Scientist: The target is a glyoxalase from Comamonadaceae; the sequence may be only one domain of it.

Target sequence: MTIHAIHHVQLPLGRVAQQAVRDFYNGLLGLLELPHPQRQALRFLAGDQRIDLVPDDSAHPTSPVSHLALEVVGLPGLRNRLLDAGYTLDESRPLPGHLRFYVQDPAGNGLEFLEPDDSQSQTV
Starting binder sequence: GDEEIRQLISLFASMMKRHAEIEDRGPDSEEEEKFYKELAESINSLMDYLLKYGKGLFDEWVRSQ

Backbone model:
């Protein structure tokens, strides 16, 4: 018996408009939106895994220590797109060997974006 | 092959349409409500299959919607 992979992740939509979530995941991140049988839910494809955002009337922000980490090719470009769109990035926690930052999606879910980069092997 | 994947994409689209029709009207019976929930499960299973074995064709179809 072997765990093979993360099949998908499910995150709360919170009380934000669905279009704000689409603008973020499809518009800024470039993820393909997939159909979801529940019209109130949204679904996106990250590599081979699904990210599902489902209604949650509790409107709770996720814990600051809980986040989804996404590996990126071309992270400096994504960084600029997010900054231009007005997102606040947390770049205060460097990871040796990587470019990395954290950001919240429109629903308040914590995200980490990282890309391997040998020039970042030294911690400041 | 590709023709089988295209047939499964057509089935997927039909299942999504049927599910939406029931959702708009509301299920008429306990039997239809059970079918509606099972249909959602079948949609997700077929999507997983298409993403694994038909990703190129499925992605193209999704973008065309």

Every structure and every shift in binding discussed here comes from computation, not from an experiment. The first mutant is Ala40Glu/Asp48Pro, with both changes on the binder's second helix. How does it compare with the starting design?

Colleague: It ranks far worse, so the starting design remains the running best. There, Ala40 rests against the target's Pro37, while Asp48 hydrogen-bonds to the target's His7 and forms a salt bridge with its Arg50. With both changes in place, the prediction no longer settles on a trustworthy way of docking. Proline removes the acid that paired with Arg50 and tends to disrupt helices, which may be much of the problem, but the two changes can't be separated.

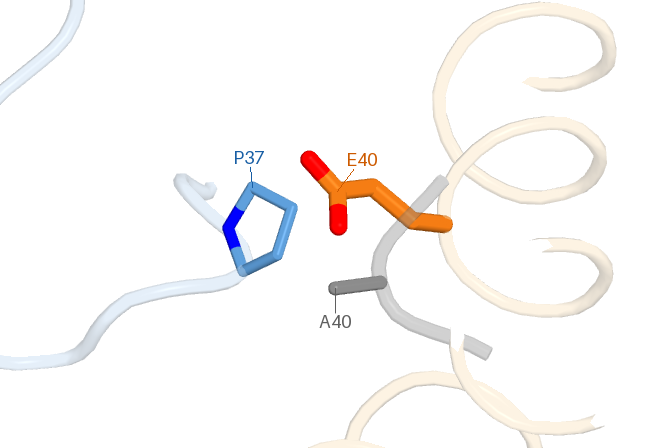
Close-up of Ala40Glu beside the target's Pro37, with the old side chain in gray, the new one in orange and the target in blue. These views use one predicted model apiece and draw its polar contacts as dashes; only those that persist from model to model count as bonds in the text.

Scientist: Next is Asn44Asp/Val62Met, also on helix 2. What happens to the starting design with those?

Colleague: The pair is predicted to weaken binding greatly, and neither change is kept. Asn44 touches the target's Pro37 and hydrogen-bonds to its Arg43; Val62 sits among the target's Leu32, Leu34 and Pro35. The mutant has no reliable docked arrangement, so there are no new contacts to compare. An acid near Arg43 doesn't look harmful on charge alone, and methionine is still greasy, so the old contacts don't explain the size of the drop.

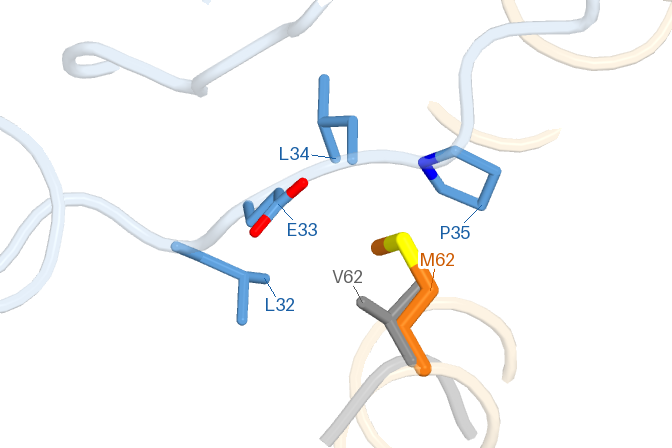
Close-up of Val62Met near the target's Leu32, Glu33, Leu34 and Pro35.

Scientist: Now Ser14Glu/Gly56Glu, one change on each helix. Does adding two acids matter?

Colleague: Hardly: the mutant is computed to be about neutral, and the running best stays as it was. Neither Ser14 nor Gly56 has a lasting contact with the target, and neither glutamate gains one. Positions that don't meet the target probably have little direct say in binding.

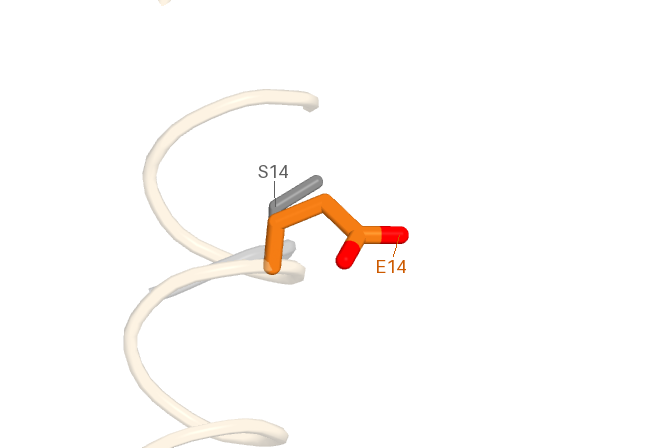
Close-up of Ser14Glu, with no target residue close enough to be drawn.

Scientist: Met16Glu is a single change on helix 1. What does it do?

Colleague: It is expected to reduce affinity, so Met16 stays. The methionine lies against the target's Pro35 and Pro37; glutamate keeps only the contact with Pro35. A charged side chain is likely a poor match for these nonpolar prolines, where methionine can offer a long, greasy surface.

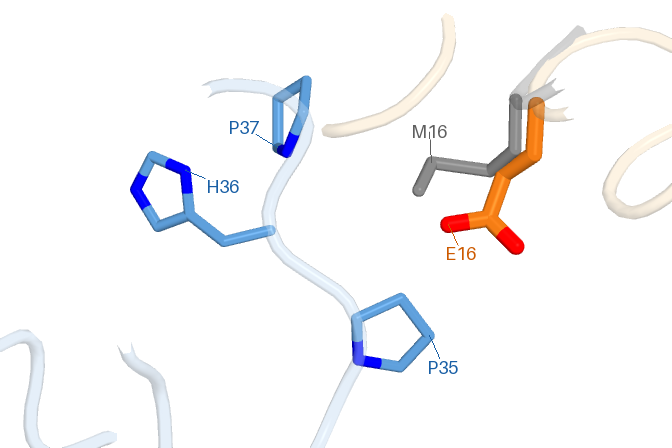
Close-up of Met16Glu beside the target's Pro35, His36 and Pro37.

Scientist: What about Ala40Ser/Ile43Tyr, which puts a small polar residue and a large aromatic one on helix 2?

Colleague: This mutant ranks worse, and the running best is unchanged. Ala40 and Ile43 both start out against the target's Pro37. Ser40 still reaches it, but Tyr43 meets Leu34 and Pro35 instead, and the whole binder docks differently. Tyrosine's bulk may not fit where isoleucine sat, though the serine came along too, so the blame stays shared.

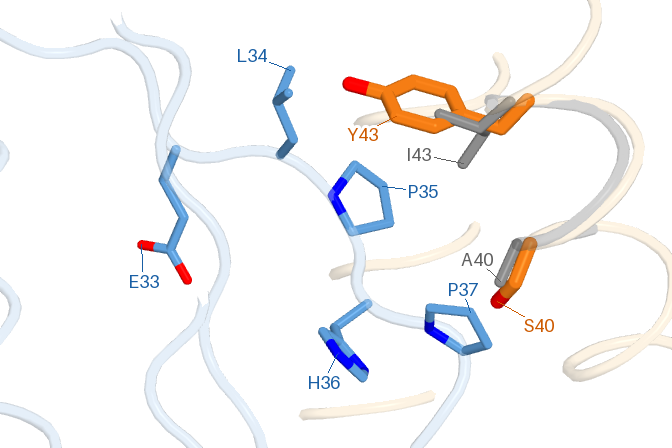
Close-up of Ile43Tyr and Ala40Ser, with the old binder laid onto the new pose, near the target's Glu33, Leu34, Pro35, His36 and Pro37.

Scientist: Phe12Met swaps an aromatic side chain on helix 1 for a flexible one. Is that tolerated?

Colleague: Not well: the modelled interaction gets weaker, and Phe12 remains. The phenylalanine stacks up against the target's Pro35, whereas Met12 makes no lasting contact. The neighboring Met16 also loses its hold on Pro37. The broad, rigid ring probably covers a proline better than a thin, mobile chain does.

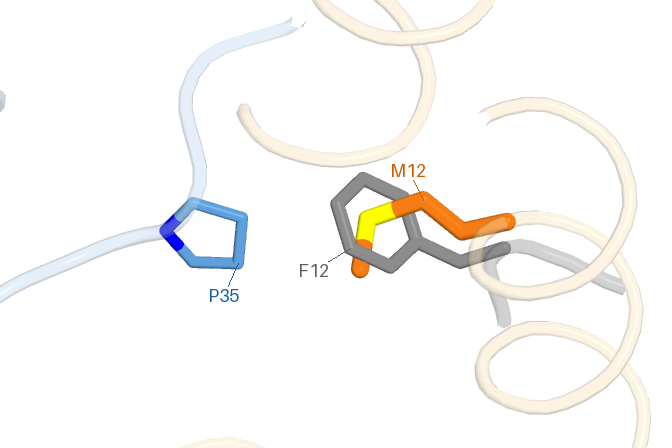
Close-up of Phe12Met beside the target's Pro35.

Scientist: His19Tyr is also on helix 1. It trades one ring for a larger one. Which way does it go?

Colleague: It is predicted to strengthen binding, and Tyr19 is carried forward in a new running best. His19 used its side chain to hydrogen-bond to the backbone of the target's Pro37 while also touching that residue. Tyr19 gives up the hydrogen bond but still covers Pro37 and reaches the target's Gln38 as well. The larger aromatic surface may more than repay the lost bond.

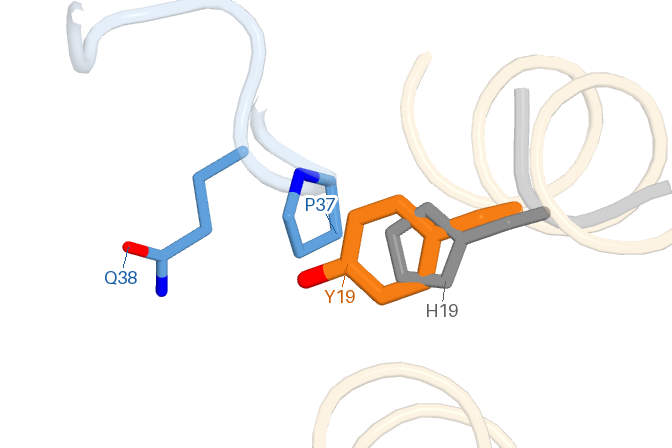
Close-up of His19Tyr beside the target's Pro37 and Gln38.

Scientist: Starting from the Tyr19 design, the next mutant is Asn44Gln/Asp59Val. What do a longer amide and a greasy residue in place of an acid achieve?

Colleague: Together they leave the ranking about where it was, so neither is adopted. Gln44 keeps the hydrogen bond to the target's Arg43, and Val59, near the end of helix 2, touches the target's Leu32 just as Asp59 did. Elsewhere, Lys55 gains a hydrogen bond to the backbone of the target's Gly47, while Ala40 loses Pro37. Those shifts may offset each other, but any separate effect of either change stays hidden.

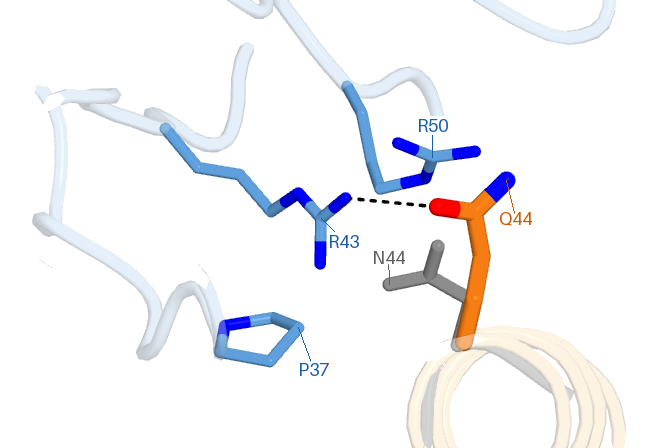
Close-up of Asn44Gln near the target's Pro37, Arg43 and Arg50.

Scientist: And Asp24Gly/Ala40Val, which removes an acid from helix 1 and enlarges a small residue on helix 2?

Colleague: That combination is computed to be unfavorable, and the Tyr19 design is retained. Asp24 forms a salt bridge with the target's Arg39, which glycine cannot do. Val40 touches Pro35 rather than Pro37, in a pose that has shifted overall. Losing the charge pair is a likely cost, but the added bulk at position 40 could contribute too.

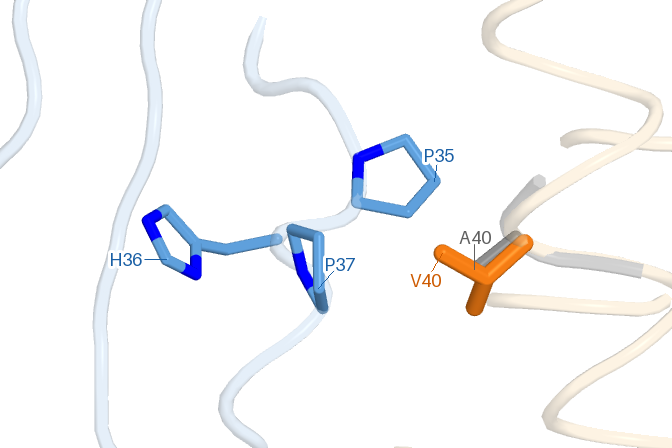
Close-up of Ala40Val, with the old binder laid onto the new pose, near the target's Pro35, His36 and Pro37.

Scientist: Arg63His is close to the binder's C-terminal end. Does the shorter side chain do the job?

Colleague: It ranks worse, so Arg63 stays. Both residues lie against the target's Leu32, so the direct contact is kept. What disappears is next door, where Val62 no longer touches the target's Pro35. Histidine's different shape may disturb that neighbor, but the contacts give only a partial explanation.

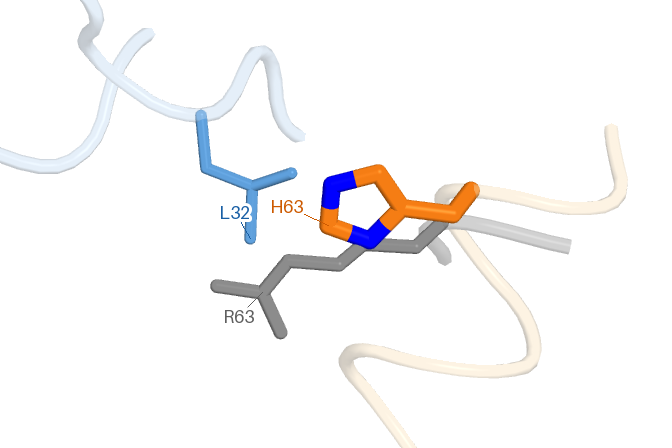
Close-up of Arg63His beside the target's Leu32.

Scientist: Back to position 16 with Met16His. Can a ring replace the methionine?

Colleague: No, the change is predicted to weaken binding severely, and methionine remains in the running best. In the Tyr19 design, Met16 touches the target's Pro35, His36 and Pro37. With histidine there, no dependable docking emerges. Like glutamate before it, histidine is more polar than methionine, which probably suits this proline-rich stretch poorly.

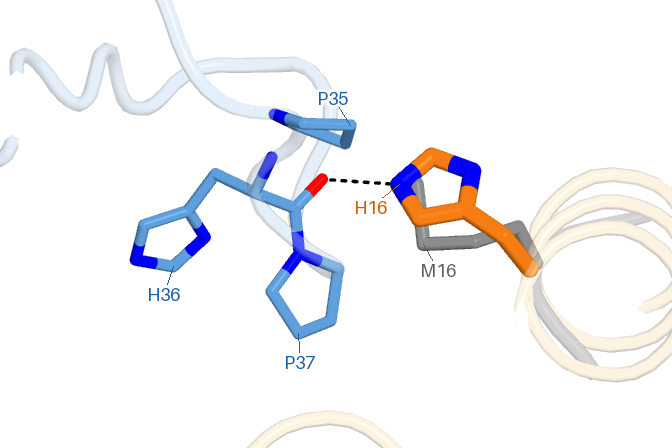
Close-up of Met16His beside the target's Pro35, His36 and Pro37.

Scientist: Ile43Val is a very small trim on helix 2. Is it small enough to go unnoticed?

Colleague: It isn't; this mutant is expected to reduce affinity, and Ile43 is kept. Valine still meets the target's Pro37, so the list of contacts looks the same. Valine is slightly smaller, so it may simply fill the space less fully.

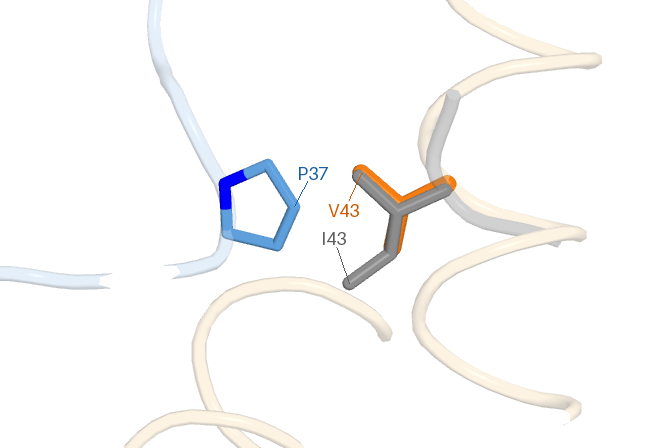
Close-up of Ile43Val beside the target's Pro37.

Scientist: Next comes Gly1Met/Met47His, with one change at the N-terminus and one in the middle of helix 2. What do they do?

Colleague: The modelled interaction gets far weaker, and the running best doesn't move. Residue 1 has no lasting target contact before or after. Met47 lies against the target's Leu34, Pro35 and Arg43; His47 keeps Leu34 but turns to Arg50, touching it and hydrogen-bonding to it, in a different overall pose. A new hydrogen bond evidently doesn't guarantee a gain. Losing the contacts with Pro35 and Arg43 may matter more, although Gly1Met can't be fully excluded.

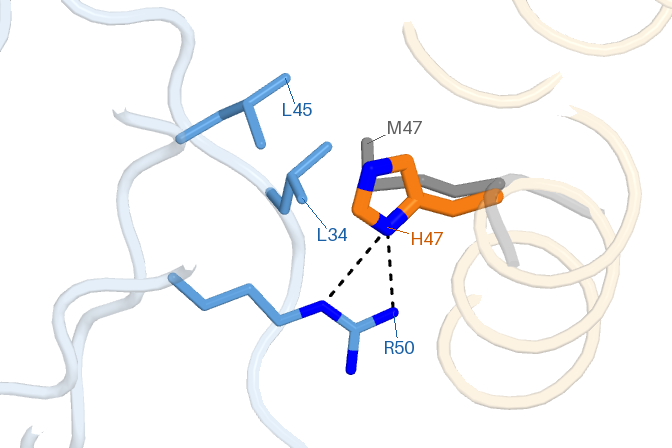
Close-up of Met47His, with the old binder laid onto the new pose, near the target's Leu34, Leu45 and Arg50.

Scientist: Position 47 comes up again in Met47Gln/Lys55Arg. Both changes are on helix 2. What is the outcome?

Colleague: The pair is computed to be favorable, and both changes join Tyr19 in the new running best. Gln47 still touches the target's Leu34, and its side chain now hydrogen-bonds to the backbone of Pro35 and to Arg43. Lys55 had no lasting contact in the Tyr19 design, whereas Arg55 touches Leu45, hydrogen-bonds to the backbone of Gly47 and forms a salt bridge with the target's Asp48. The added polar and charged contacts plausibly help, but nothing shows how the gain divides between the two.

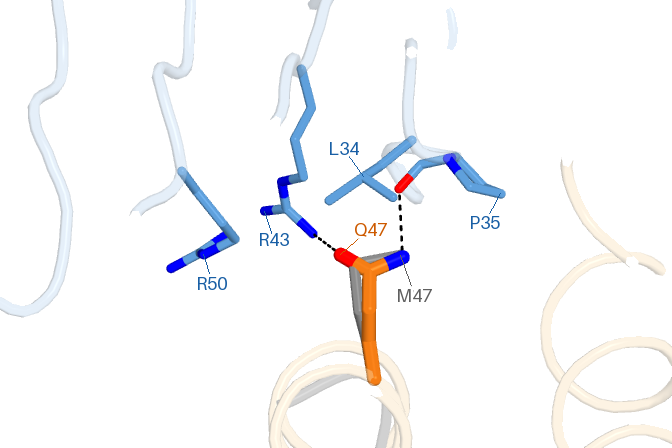
Close-up of Met47Gln near the target's Leu34, Pro35, Arg43 and Arg50.

Scientist: On that new background, Met16Gln/Asp59Trp brings an amide to helix 1 and a very large ring to helix 2. How does it rank?

Colleague: Far worse, so both old residues stay. Gln16 has only marginal contact with the target's Pro35, His36 and Pro37, all of which Met16 covered properly. Trp59 does meet Leu32, but Val62 and Arg63 both lose that same residue, and Arg55 loses Leu45. Tryptophan's size may crowd its neighbors out, while glutamine gives up greasy contact; the mutant doesn't say which costs more.

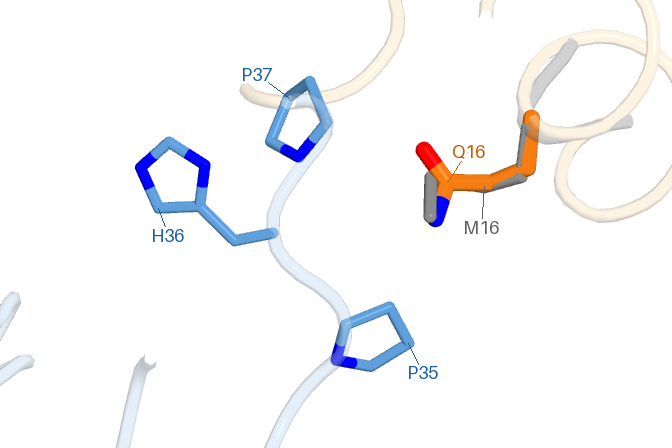
Close-up of Met16Gln beside the target's Pro35, His36 and Pro37.

Scientist: Tyr19Phe/Phe58Gly strips a hydroxyl from helix 1 and a whole ring from helix 2. What follows?

Colleague: Binding is predicted to weaken greatly, and the running best keeps Tyr19 and Phe58. Tyr19 covers the target's Pro37 and Gln38, while Phe58 only grazes Leu34. The mutant yields no docked pose worth trusting. Since Phe58 does so little at the interface, its loss may matter through the binder itself, as glycine tends to loosen a helix. Phe19 was never tried alone, so its own effect is unknown.

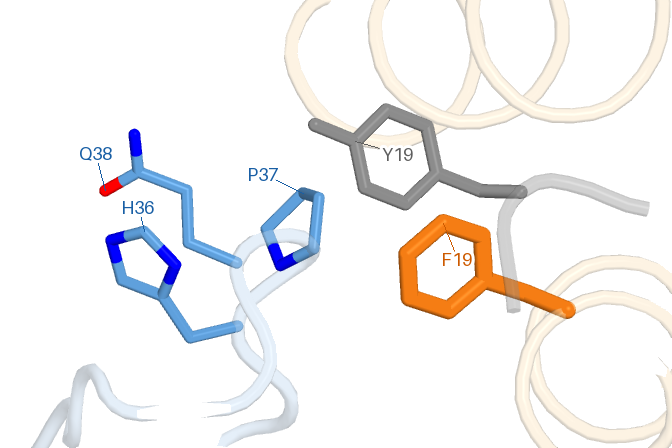
Close-up of Tyr19Phe near the target's His36, Pro37 and Gln38.

Scientist: Leu51Arg places a charge in the middle of helix 2. Can the target accommodate it?

Colleague: Apparently not: it ranks far worse, and Leu51 stays. The leucine nestles against the target's Leu34 and Leu45, and with arginine no credible docking is found. A long, charged side chain is probably out of place in such a greasy spot, with the target's Arg50 also nearby.

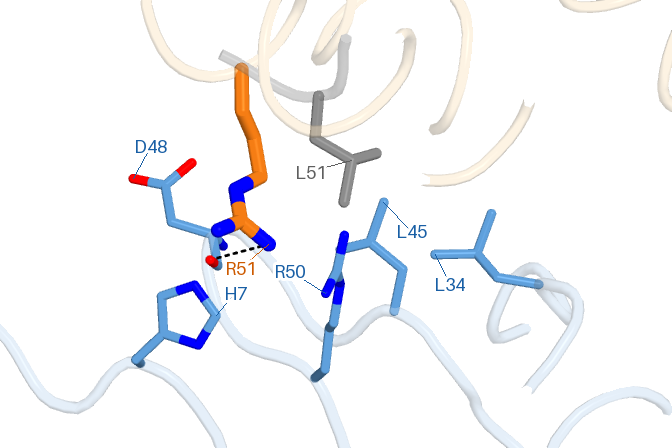
Close-up of Leu51Arg near the target's His7, Leu34, Leu45, Asp48 and Arg50.

Scientist: Leu51Gly goes the other way at the same position, removing the side chain altogether. Is that any easier to bear?

Colleague: No, it is also expected to reduce affinity by a wide margin, and the running best is unchanged. Gly51 has no lasting contact with the target. The damage spreads, too: Met16 loses His36, and Arg55 loses both Leu45 and its hydrogen bond to the backbone of Gly47. Without the leucine, a greasy anchor is likely missing.

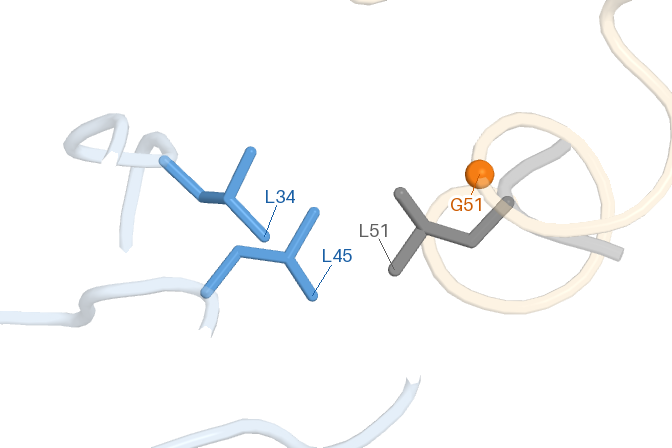
Close-up of Leu51Gly beside the target's Leu34 and Leu45.

Scientist: Asp59Ile revisits position 59 with a medium-sized greasy side chain. How does it fare by itself?

Colleague: It ranks better, and Ile59 enters the running best. Asp59 and Ile59 both touch the target's Leu32, but a greasy side chain should suit a leucine better than an acid does. The gain comes despite two losses, Arg55 from Leu45 and Arg63 from Leu32, so the contacts alone don't fully account for it.

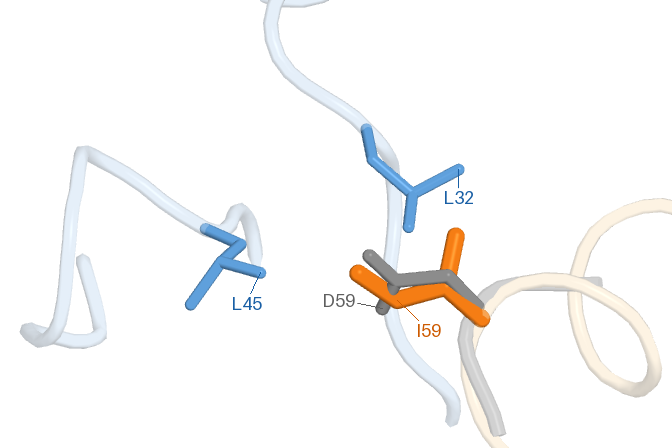
Close-up of Asp59Ile near the target's Leu32 and Leu45.

Scientist: Which design stands at the end, and how does it compare with the start?

Colleague: The Asp59Ile mutant is the overall best. It carries His19Tyr, Met47Gln, Lys55Arg and Asp59Ile, and it ranks far better than the starting design, with a confidently predicted interface.

Final binder sequence: GDEEIRQLISLFASMMKRYAEIEDRGPDSEEEEKFYKELAESINSLQDYLLKYGRGLFIEWVRSQ

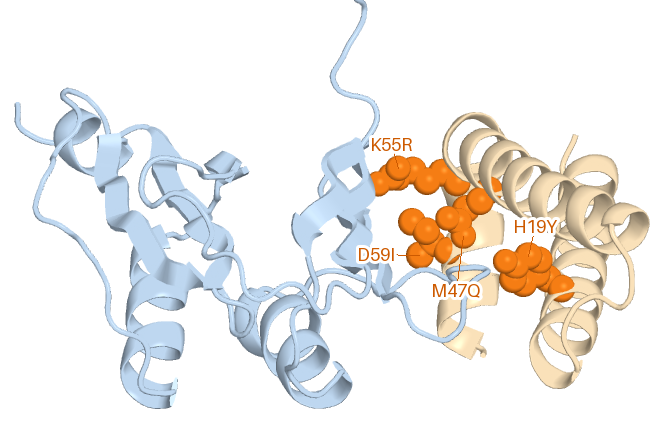
The whole final complex, with the target in pale blue, the binder in pale orange and the side chains that differ from the start as orange spheres.

Scientist: So what does this target want from a binder?

Colleague: The predictions favor two helices that cover the proline-rich loop, Pro35 to Pro37, with nonpolar side chains. On helix 1, that means an aromatic residue at 12, methionine at 16 and tyrosine at 19. Polar or charged substitutes at 16 do badly each time, though glutamine was tested only alongside another change. On helix 2, isoleucine at 43 does better than the slightly smaller valine, and leucine at 51 looks essential against the target's Leu34 and Leu45: neither a charge nor an empty space is tolerated.

Around that greasy core, matched polar groups seem useful. Asp24 pairs with the target's Arg39 and Asp48 with its Arg50; mutants lacking either acid rank lower, but each carried a second change. Glutamine at 47 and arginine at 55 are favored as a pair, while histidine at 47 appears in a much poorer mutant.

Near the target's Leu32, isoleucine at 59 is favored over aspartate. Valine there was about neutral and tryptophan part of a large loss, each in company, so moderate size looks safer than great bulk. Arg63 is best left alone. Small Ala40 is also worth keeping for now, since all three replacements were in poorer mutants, but never by themselves. Changes away from the interface, such as those at 14 and 56, promise little.